# Substitutions in an antibody Fv against a GIY-YIG nuclease family protein

The target is a GIY-YIG nuclease family protein from a Bacteroidia bacterium.

Target sequence: MGWLYILYSKKADRFYIGSTAYPVEQRLRKHLTNHRGYTSRFKDWVIAYKELYGTYNEARKREMELKRSKDR

Starting Fv, numbered sequentially along each chain: VH: QVQLQESGPGLVAPSQSLSITCTVSGFSLTDYTVNWVRQPPGKGLEWLGMIYRDGDTDYNSALKSRLSISKDNSKSQVFLKMNSLHTDDTARYYCARSRREIMHYWGQGTTLTVSS VL: DIVLTQSPASLSASVGETVTITCRASGNLAIFLAWYQQKQGKSPQLLVYYISNLADGVPSRFSGSGSGTQYSLKINSLQPEDFGSYYCQHTLSDPYTFGGGTKLEIK

Backbone model:
Amino acid sequence: MGWLYILYSKKADRFYIGSTAYPVEQRLRKHLTNHRGYTSRFKDWVIAYKELYGTYNEARKREMELKRSKDR
Amino acid sequence: QVQLQESGPGLVAPSQSLSITCTVSGFSLTDYTVNWVRQPPGKGLEWLGMIYRDGDTDYNSALKSRLSISKDNSKSQVFLKMNSLHTDDTARYYCARSRREIMHYWGQGTTLTVSS
Amino acid sequence: DIVLTQSPASLSASVGETVTITCRASGNLAIFLAWYQQKQGKSPQLLVYYISNLADGVPSRFSGSGSGTQYSLKINSLQPEDFGSYYCQHTLSDPYTFGGGTKLEIK
């Protein structure tokens, strides 16, 4: 089982896309307490969208497809 | 009352640079994202890029090498700059305010013609 | 890049008819699909955001629906002020592509 999720920060007016093998709410707690990485700049992230996949690798593949355009 | 107004040179020669200004009122640029969208005559809409509340930017990757978006929060102005113009850049250029990537308020647009 | 294909490209209908415009995406858009209306000579105006939410002031005769790669805008009881062009847009990944548009003309 795996989840694709999208977080939103009102303070940043930005979305963040991720994937996890765990419940998205549990993963969100890690984003809110993380001292490093993109999401550490803001503490008001909320879940805007989540979608269940049969495996984590499927969710991860979807995440990577969506992030490709951000890296150009 | 939220308003956005674009102003630009109207006519520019090929290979030159474009600068268009979006002047906003009724809101602060520190609170909303502003987008640029263009529309060639008789054709559809093309998203160009946006500038976030904190001044960070995202660009249409097909045009990124030629585009620069910046702003002056104190003057309530957002700037679109585009280099190496060619006739395909002829279009009406819009700025639009967004939150959550939803462009709820648009300017009236300004026409750019790229012609020798 | 995600490609949005709108159909039909143009459409003629009479006042009072119900019309449906479709937007097909080359990939799943999650919730990130909006519809804009553009009357001739005017700026685009938001109609629908996140697939099915009506923007403030939009008449209830407009409705959006869809999921995955198939999306629709439905206009019930067409009014004279509804003619113009309609565009879907996704904001899932760069570039935030618009569909090619549907021109709605009144018979």
């Amino acid at each position: 089982m795996g989840w694709l999720y999208i977080l939103y920060s009102k303070k940043a007016d930005r979305f963040y896309i991720g994937s996890t093998a765990y419940p998205v709410e549990q993963r969100l707690r890690k984003h809110l307490t993380n001292h490093r990485g993109y999401t550490s700049r803001f503490k008001d992230w909320v879940i805007a969208y989540k979608e269940l996949y049969g495996t984590y690798n499927e969710a991860r593949k979807r995440e990577m497809e969506l992030k490709r355009s951000k890296d150009r | 009352q939220v308003q956005l107004q674009e102003s630009g040179p109207g006519l520019v020669a090929p290979s030159q640079s474009l600068s268009i200004t979006c002047t906003v009122s009724g809101f602060s640029l520190t609170d909303y994202t502003v987008n640029w969208v263009r529309q060639p005559p008789g054709k559809g809409l093309e998203w160009l890029g946006m500038i976030y509340r904190d001044g960070d930017t995202d660009y249409n990757s097909a045009l990124k090498s030629r585009l620069s978006i910046s702003k002056d929060n104190s003057k309530s102005q957002v700037f679109l700059k585009m280099n190496s113009l060619h006739t395909d850049d002829t279009a009406r250029y819009y700025c639009a305010r967004s939150r959550r990537e939803i462009m709820h308020y648009w300017g009236q647009g300004t026409t750019l013609t790229v012609s020798s | 890049d995600i490609v949005l294909t709108q159909s039909p490209a143009s459409l003629s209908a009479s006042v009072g008819e119900t019309v449906t415009i479709t937007c097909r995406a080359s990939g799943n858009l999650a919730i990130f699909l909006a519809w804009y209306q553009q009357k001739q000579g005017k700026s685009p105006q938001l109609l629908v955001y996140y697939i099915s939410n009506l923007a403030d002031g939009v008449p209830s005769r407009f409705s959006g629906s869809g999921s995955g790669t198939q999306y629709s805008l439905k206009i019930n009881s067409l009014q004279p002020e509804d003619f113009g062009s309609y565009y879907c847009q996704h904001t899932l990944s760069d570039p935030y592509t618009f569909g090619g548009g549907t021109k709605l003309e009144i018979k």

All structures and binding outcomes here are computational estimates, and none has been measured.

## Step 1: heavy-chain p.Arg100Gly, light-chain p.Ala30Leu

In the starting template, heavy-chain Arg100 lies against target Tyr8 and Phe15, its backbone hydrogen-bonding to Asp13, while light-chain Ala30 touches target Tyr49. Glycine and leucine here are predicted to diminish binding sharply. The variant cannot be placed reliably, so lost packing or crowding remains conjecture.

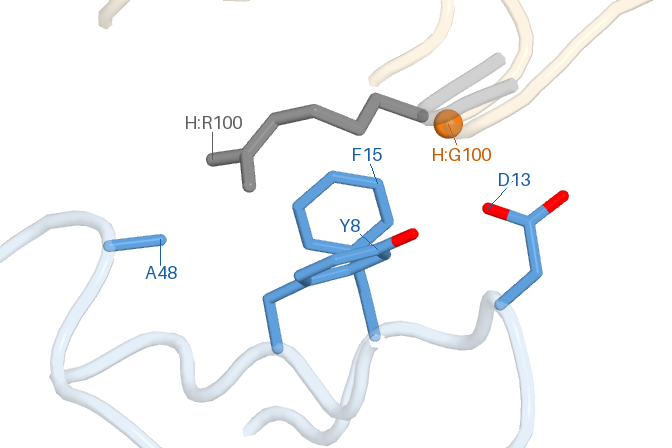
Heavy-chain p.Arg100Gly (old side chain gray, new orange), overlaid on the template's pose beside target Tyr8, Asp13 and Phe15 (blue). In every panel, a dashed line is a polar contact in that particular model; the text follows the consensus of the predictions, so the two can differ.

## Step 2: heavy-chain p.Ser98Gly, light-chain p.Tyr96Trp

Heavy-chain Ser98 grazes target Asp13, and light-chain Tyr96 hydrogen-bonds to target Lys70. The pair of substitutions is predicted to diminish binding. Glycine makes no stable contact, tryptophan only brushes Lys70, and the binder shifts. Losing the tyrosine hydroxyl may contribute.

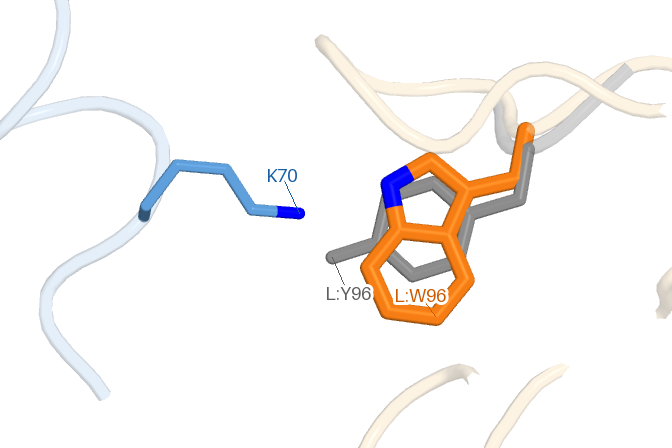
Light-chain p.Tyr96Trp beside target Lys70, with the template overlaid on the new pose.

## Step 3: heavy-chain p.Arg99Gln, light-chain p.Ile31Met

Heavy-chain Arg99 sits near the likewise positive target Lys10, and light-chain Ile31 rests on target Tyr49. These substitutions are predicted to boost binding, and both enter the template. Glutamine lightly touches target Tyr8, Lys10 and Asp13, while methionine reaches target Phe15 and Ala48. Reduced repulsion, better hydrophobic packing or both could be responsible.

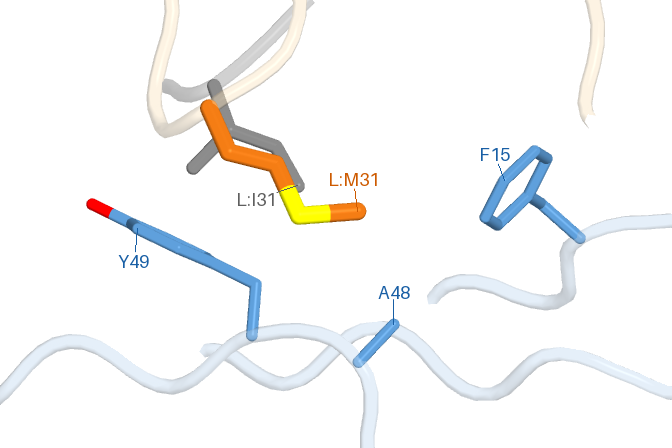
Light-chain p.Ile31Met with target Phe15, Ala48 and Tyr49.

## Step 4: heavy-chain p.Arg100Met, light-chain p.Asp94Gly

Heavy-chain Arg100 engages target Tyr8, Asp13 and Phe15; light-chain Asp94 meets target Ser69 through packing and a backbone hydrogen bond. Predicted binding diminishes greatly. Methionine preserves the arginine's contacts, whereas glycine disengages. The cost may lie in the missing positive charge or a looser light-chain loop.

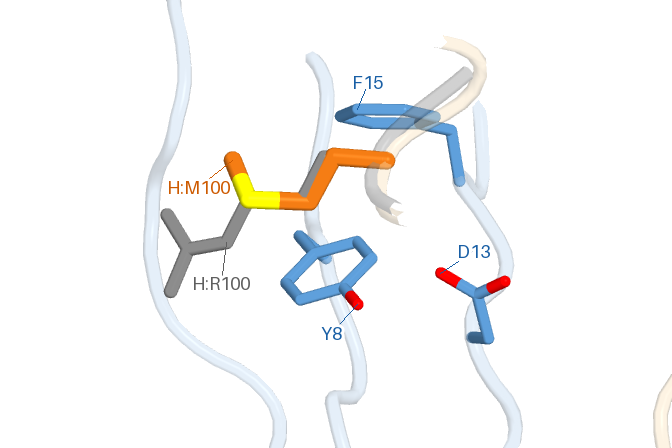
Heavy-chain p.Arg100Met with target Tyr8, Asp13 and Phe15.

## Step 5: heavy-chain p.Glu101Asp, light-chain p.Tyr50His and p.Ser93Gly

Heavy-chain Glu101 lies against target Phe15, which light-chain Tyr50 grazes, and light-chain Ser93 contacts target Leu66. Together the substitutions are predicted to diminish binding. Aspartate keeps Phe15 and adds a salt bridge to target Lys70, while histidine remains peripheral. Glycine leaves Leu66 and heavy-chain Asp54 loses its bridge to target Arg41, perhaps outweighing the gains.

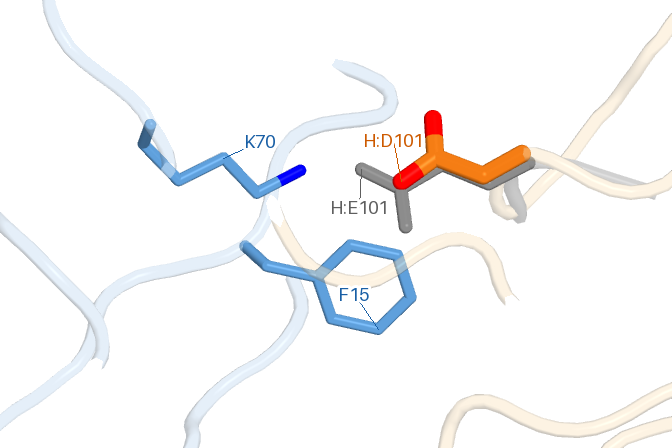
Heavy-chain p.Glu101Asp with target Phe15 and Lys70.

## Step 6: heavy-chain p.Tyr52Trp, light-chain p.Phe32Tyr

Heavy-chain Tyr52 rests on target Arg14, and light-chain Phe32 on target Ile6 and Phe15. Enlarging both is predicted to diminish binding strongly. Those contacts persist and the new tyrosine reaches target Lys70, but heavy-chain Thr33 and Arg53 lose hydrogen bonds to target Asp13 and Lys10, respectively. The added bulk may displace neighbours.

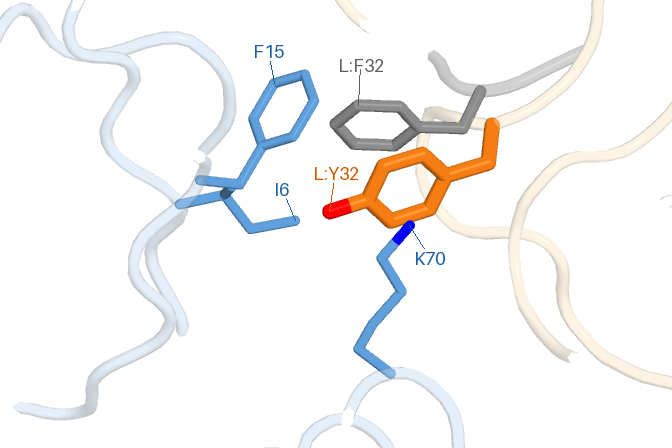
Light-chain p.Phe32Tyr with target Ile6, Phe15 and Lys70.

## Step 7: heavy-chain p.Gln99Arg, light-chain p.Met31Ile and p.Tyr96Val

Heavy-chain Gln99 skims target Tyr8, Lys10 and Asp13, light-chain Met31 covers target Phe15 and Ala48, and light-chain Tyr96 hydrogen-bonds to target Lys70. The combination is predicted to diminish binding. Arginine again approaches Lys10, isoleucine returns to target Tyr49, and valine loses Lys70. Undoing step 3 could account for the decline, obscuring valine's share.

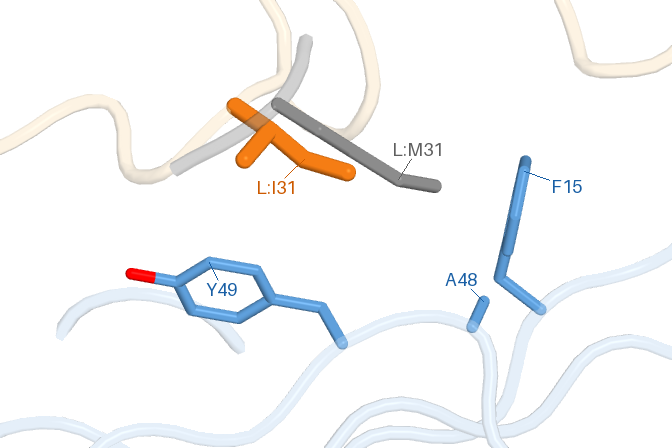
Light-chain p.Met31Ile with target Phe15, Ala48 and Tyr49.

## Step 8: heavy-chain p.Thr57Leu, light-chain p.Asp94Glu and p.Tyr96Gly

Heavy-chain Thr57 has no stable partner; light-chain Asp94 and Tyr96 hold target Ser69 and Lys70, respectively. Replacing all three is predicted to diminish binding. Neither leucine nor glycine engages the target, and glutamate merely brushes Lys70. Removal of the tyrosine's ring and hydrogen bond is a plausible cause.

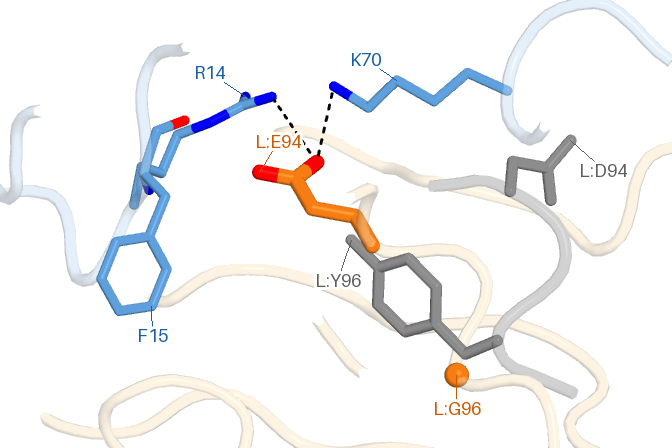
Light-chain p.Asp94Glu and p.Tyr96Gly near target Arg14, Phe15 and Lys70, with the template overlaid on the new pose.

## Step 9: light-chain p.Ala30Ser and p.Tyr96Val

Light-chain Ala30 touches target Tyr49, while light-chain Tyr96 holds target Lys70. Modelled binding diminishes steeply. Serine keeps Tyr49 and hydrogen-bonds to target Arg62, but valine loses Lys70. The binder shifts, breaking the salt bridge to target Arg41, and the new hydrogen bond apparently cannot compensate.

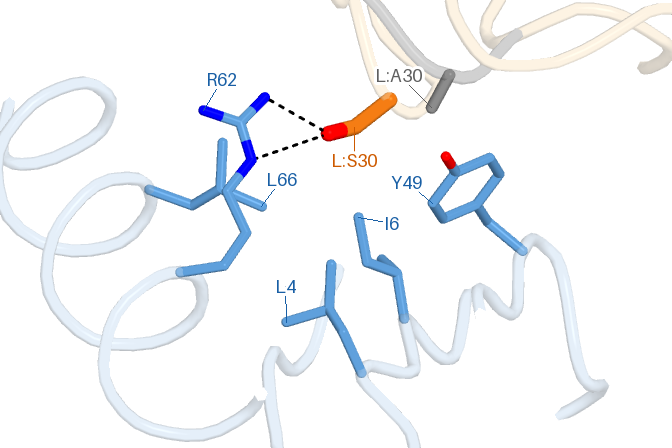
Light-chain p.Ala30Ser with target Ile6, Tyr49, Arg62 and Leu66.

## Step 10: heavy-chain p.Glu101Asn, light-chain p.Met31Phe

Heavy-chain Glu101 and light-chain Met31 both contact target Phe15, with methionine also touching target Ala48. The substitutions are predicted to boost binding and are carried forward. Asparagine retains Phe15, while phenylalanine spans target Phe15, Ala48 and Tyr49. Broader aromatic packing may help, as may removing a charge beside this hydrophobic patch.

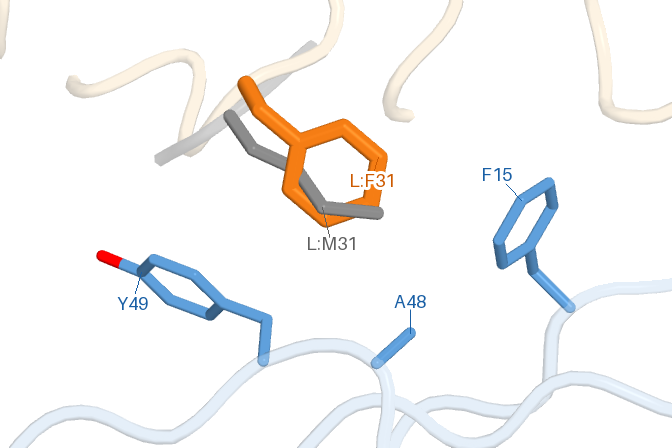
Light-chain p.Met31Phe with target Phe15, Ala48 and Tyr49.

## Step 11: light-chain p.Phe32Tyr and p.Ser93Met

Light-chain Phe32 sits against target Ile6 and Phe15, and light-chain Ser93 against target Leu66. This pairing is predicted to diminish binding. Tyrosine keeps the ring's contacts and methionine reaches target Ile17 and Lys70, but light-chain Phe31 loses target Phe15 and Ala48. As in step 6, the hydroxyl may disturb the surrounding fit.

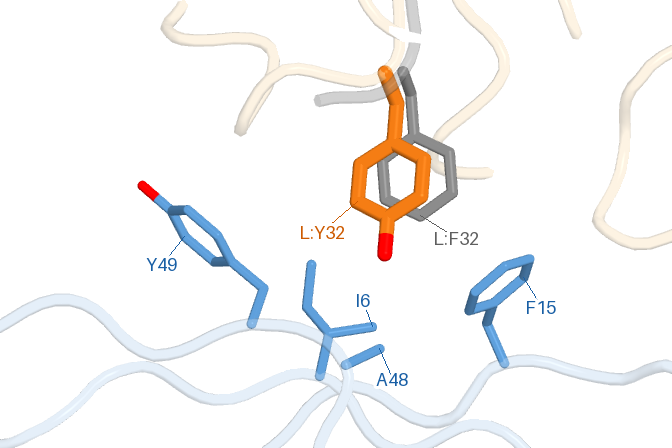
Light-chain p.Phe32Tyr with target Ile6, Phe15, Ala48 and Tyr49.

## Step 12: heavy-chain p.Arg53Asp, light-chain p.Gly27Tyr

Heavy-chain Arg53 hydrogen-bonds to the target backbone at Lys10 and Lys11 and lies against Lys11 and Asp13; light-chain Gly27 grazes target Arg62. Binding is predicted to diminish markedly. Tyrosine settles against Arg62, but aspartate only skims target Ala12, and heavy-chain Thr33 loses its hydrogen bond to Asp13. Repulsion between the aspartates may compound these losses.

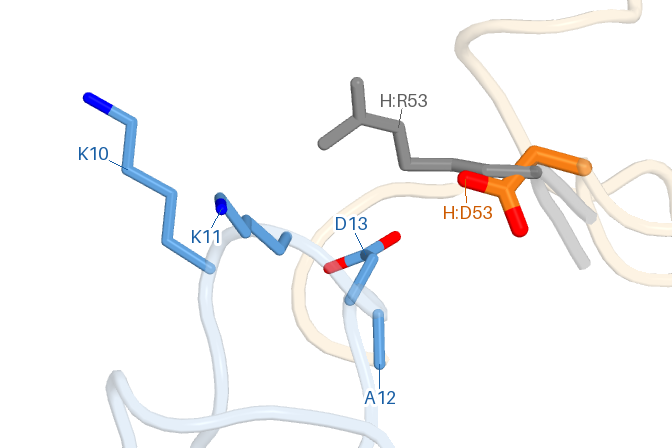
Heavy-chain p.Arg53Asp beside target Lys10 through Asp13.

## Step 13: light-chain p.Ala30Val and p.Ser93Val

Light-chain Ala30 and Ser93 touch target Tyr49 and Leu66, respectively. Two valines are predicted to boost binding, giving a new template. Light-chain Val30 contacts target Ile6, Tyr49 and Leu66, and light-chain Val93 meets target Lys70. Fuller nonpolar packing probably outweighs the hydrogen bonds lost by light-chain Asn28.

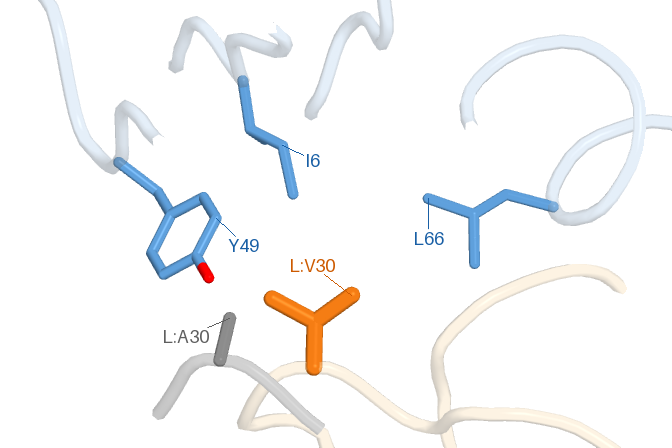
Light-chain p.Ala30Val with target Ile6, Tyr49 and Leu66.

## Step 14: heavy-chain p.Tyr52Glu, light-chain p.Phe31Gly

Heavy-chain Tyr52 lies along target Arg14, and light-chain Phe31 covers target Phe15 and Tyr49. Replacing both rings is predicted to diminish binding severely. Glutamate keeps the Arg14 contact and adds a salt bridge, but glycine disengages and light-chain Val30 loses target Ile6. The charge pair seemingly cannot offset the missing packing.

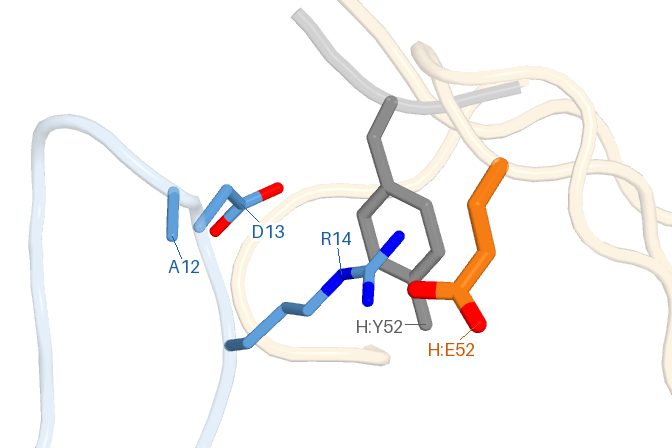
Heavy-chain p.Tyr52Glu with target Ala12, Asp13 and Arg14.

## Step 15: heavy-chain p.Asn101Ser, light-chain p.Phe32Arg

Heavy-chain Asn101 and light-chain Phe32 share target Phe15, and Phe32 also touches target Ile6. The substitutions are predicted to diminish binding greatly. Serine scarcely reaches Phe15, while arginine keeps it but loses Ile6. A charged group likely suits this nonpolar surface poorly.

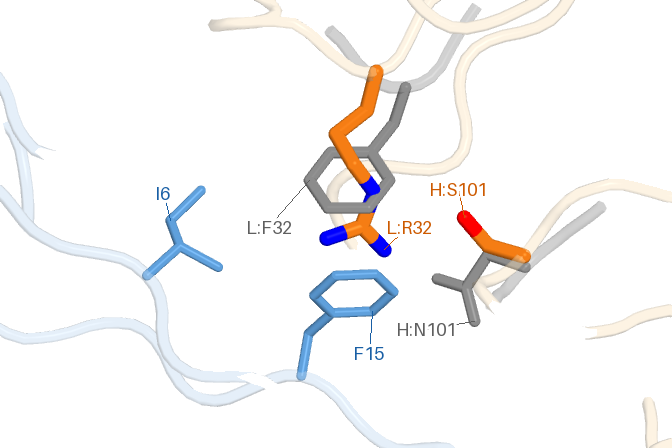
Light-chain p.Phe32Arg and heavy-chain p.Asn101Ser with target Ile6 and Phe15.

## Step 16: heavy-chain p.Arg53Pro and p.Asp58Phe, light-chain p.Asp94Glu

Heavy-chain Arg53 contacts target Lys10, Lys11 and Asp13, heavy-chain Asp58 has no stable partner, and light-chain Asp94 now rests on target Lys70. The three substitutions are predicted to boost binding and are retained. Proline fits against target Ala12 and Asp13, and phenylalanine against target Lys70 and Arg72. Glutamate forms a salt bridge with Lys70 and a backbone hydrogen bond with target Asp71. Heavy-chain Asp56, Thr57 and Ser61 also gain polar contacts with the target's C-terminal residues, suggesting that wider engagement there contributes.

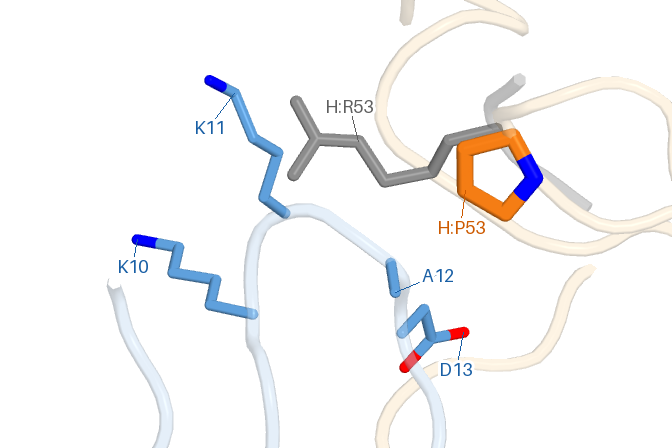
Heavy-chain p.Arg53Pro beside target Lys10 through Asp13.

## The final design and what the target favors

Step 16 gives the best design overall, with predicted binding far above that of the starting Fv.

Final Fv: VH: QVQLQESGPGLVAPSQSLSITCTVSGFSLTDYTVNWVRQPPGKGLEWLGMIYPDGDTFYNSALKSRLSISKDNSKSQVFLKMNSLHTDDTARYYCARSQRNIMHYWGQGTTLTVSS VL: DIVLTQSPASLSASVGETVTITCRASGNLVFFLAWYQQKQGKSPQLLVYYISNLADGVPSRFSGSGSGTQYSLKINSLQPEDFGSYYCQHTLVEPYTFGGGTKLEIK

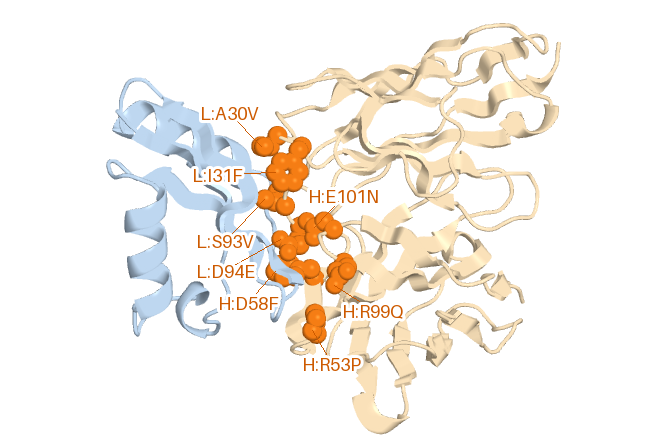
The final complex, with the target pale blue, the binder pale orange and side chains that differ from the start as orange spheres.

Because substitutions come in groups, preferences at single positions are inferences. The predictions favor hydrophobic coverage of target Ile6, Phe15, Tyr49 and Leu66 by light-chain Val30, Phe31, Phe32 and Leu92. Alongside, they favor keeping heavy-chain Arg100 against target Tyr8 and Phe15, flanked by neutral amides at 99 and 101.

Around the target's charged loops, they favor rings combined with acidic partners: heavy-chain Tyr52 and Phe58 lie against target Arg14, Lys70 and Arg72, while heavy-chain Asp54 and Asp56 and light-chain Glu94 supply salt bridges. Heavy-chain position 53 accommodates arginine or proline, and light-chain position 93 suits valine. Every variant replacing light-chain Tyr96 fares worse, although it is not among the final contacts.

The predictions disfavor glycine at contact positions, tyrosine or arginine at light-chain position 32, and like charges near target Lys10 or Asp13. An added salt bridge or hydrogen bond does not by itself ensure better predicted binding when packing is lost elsewhere.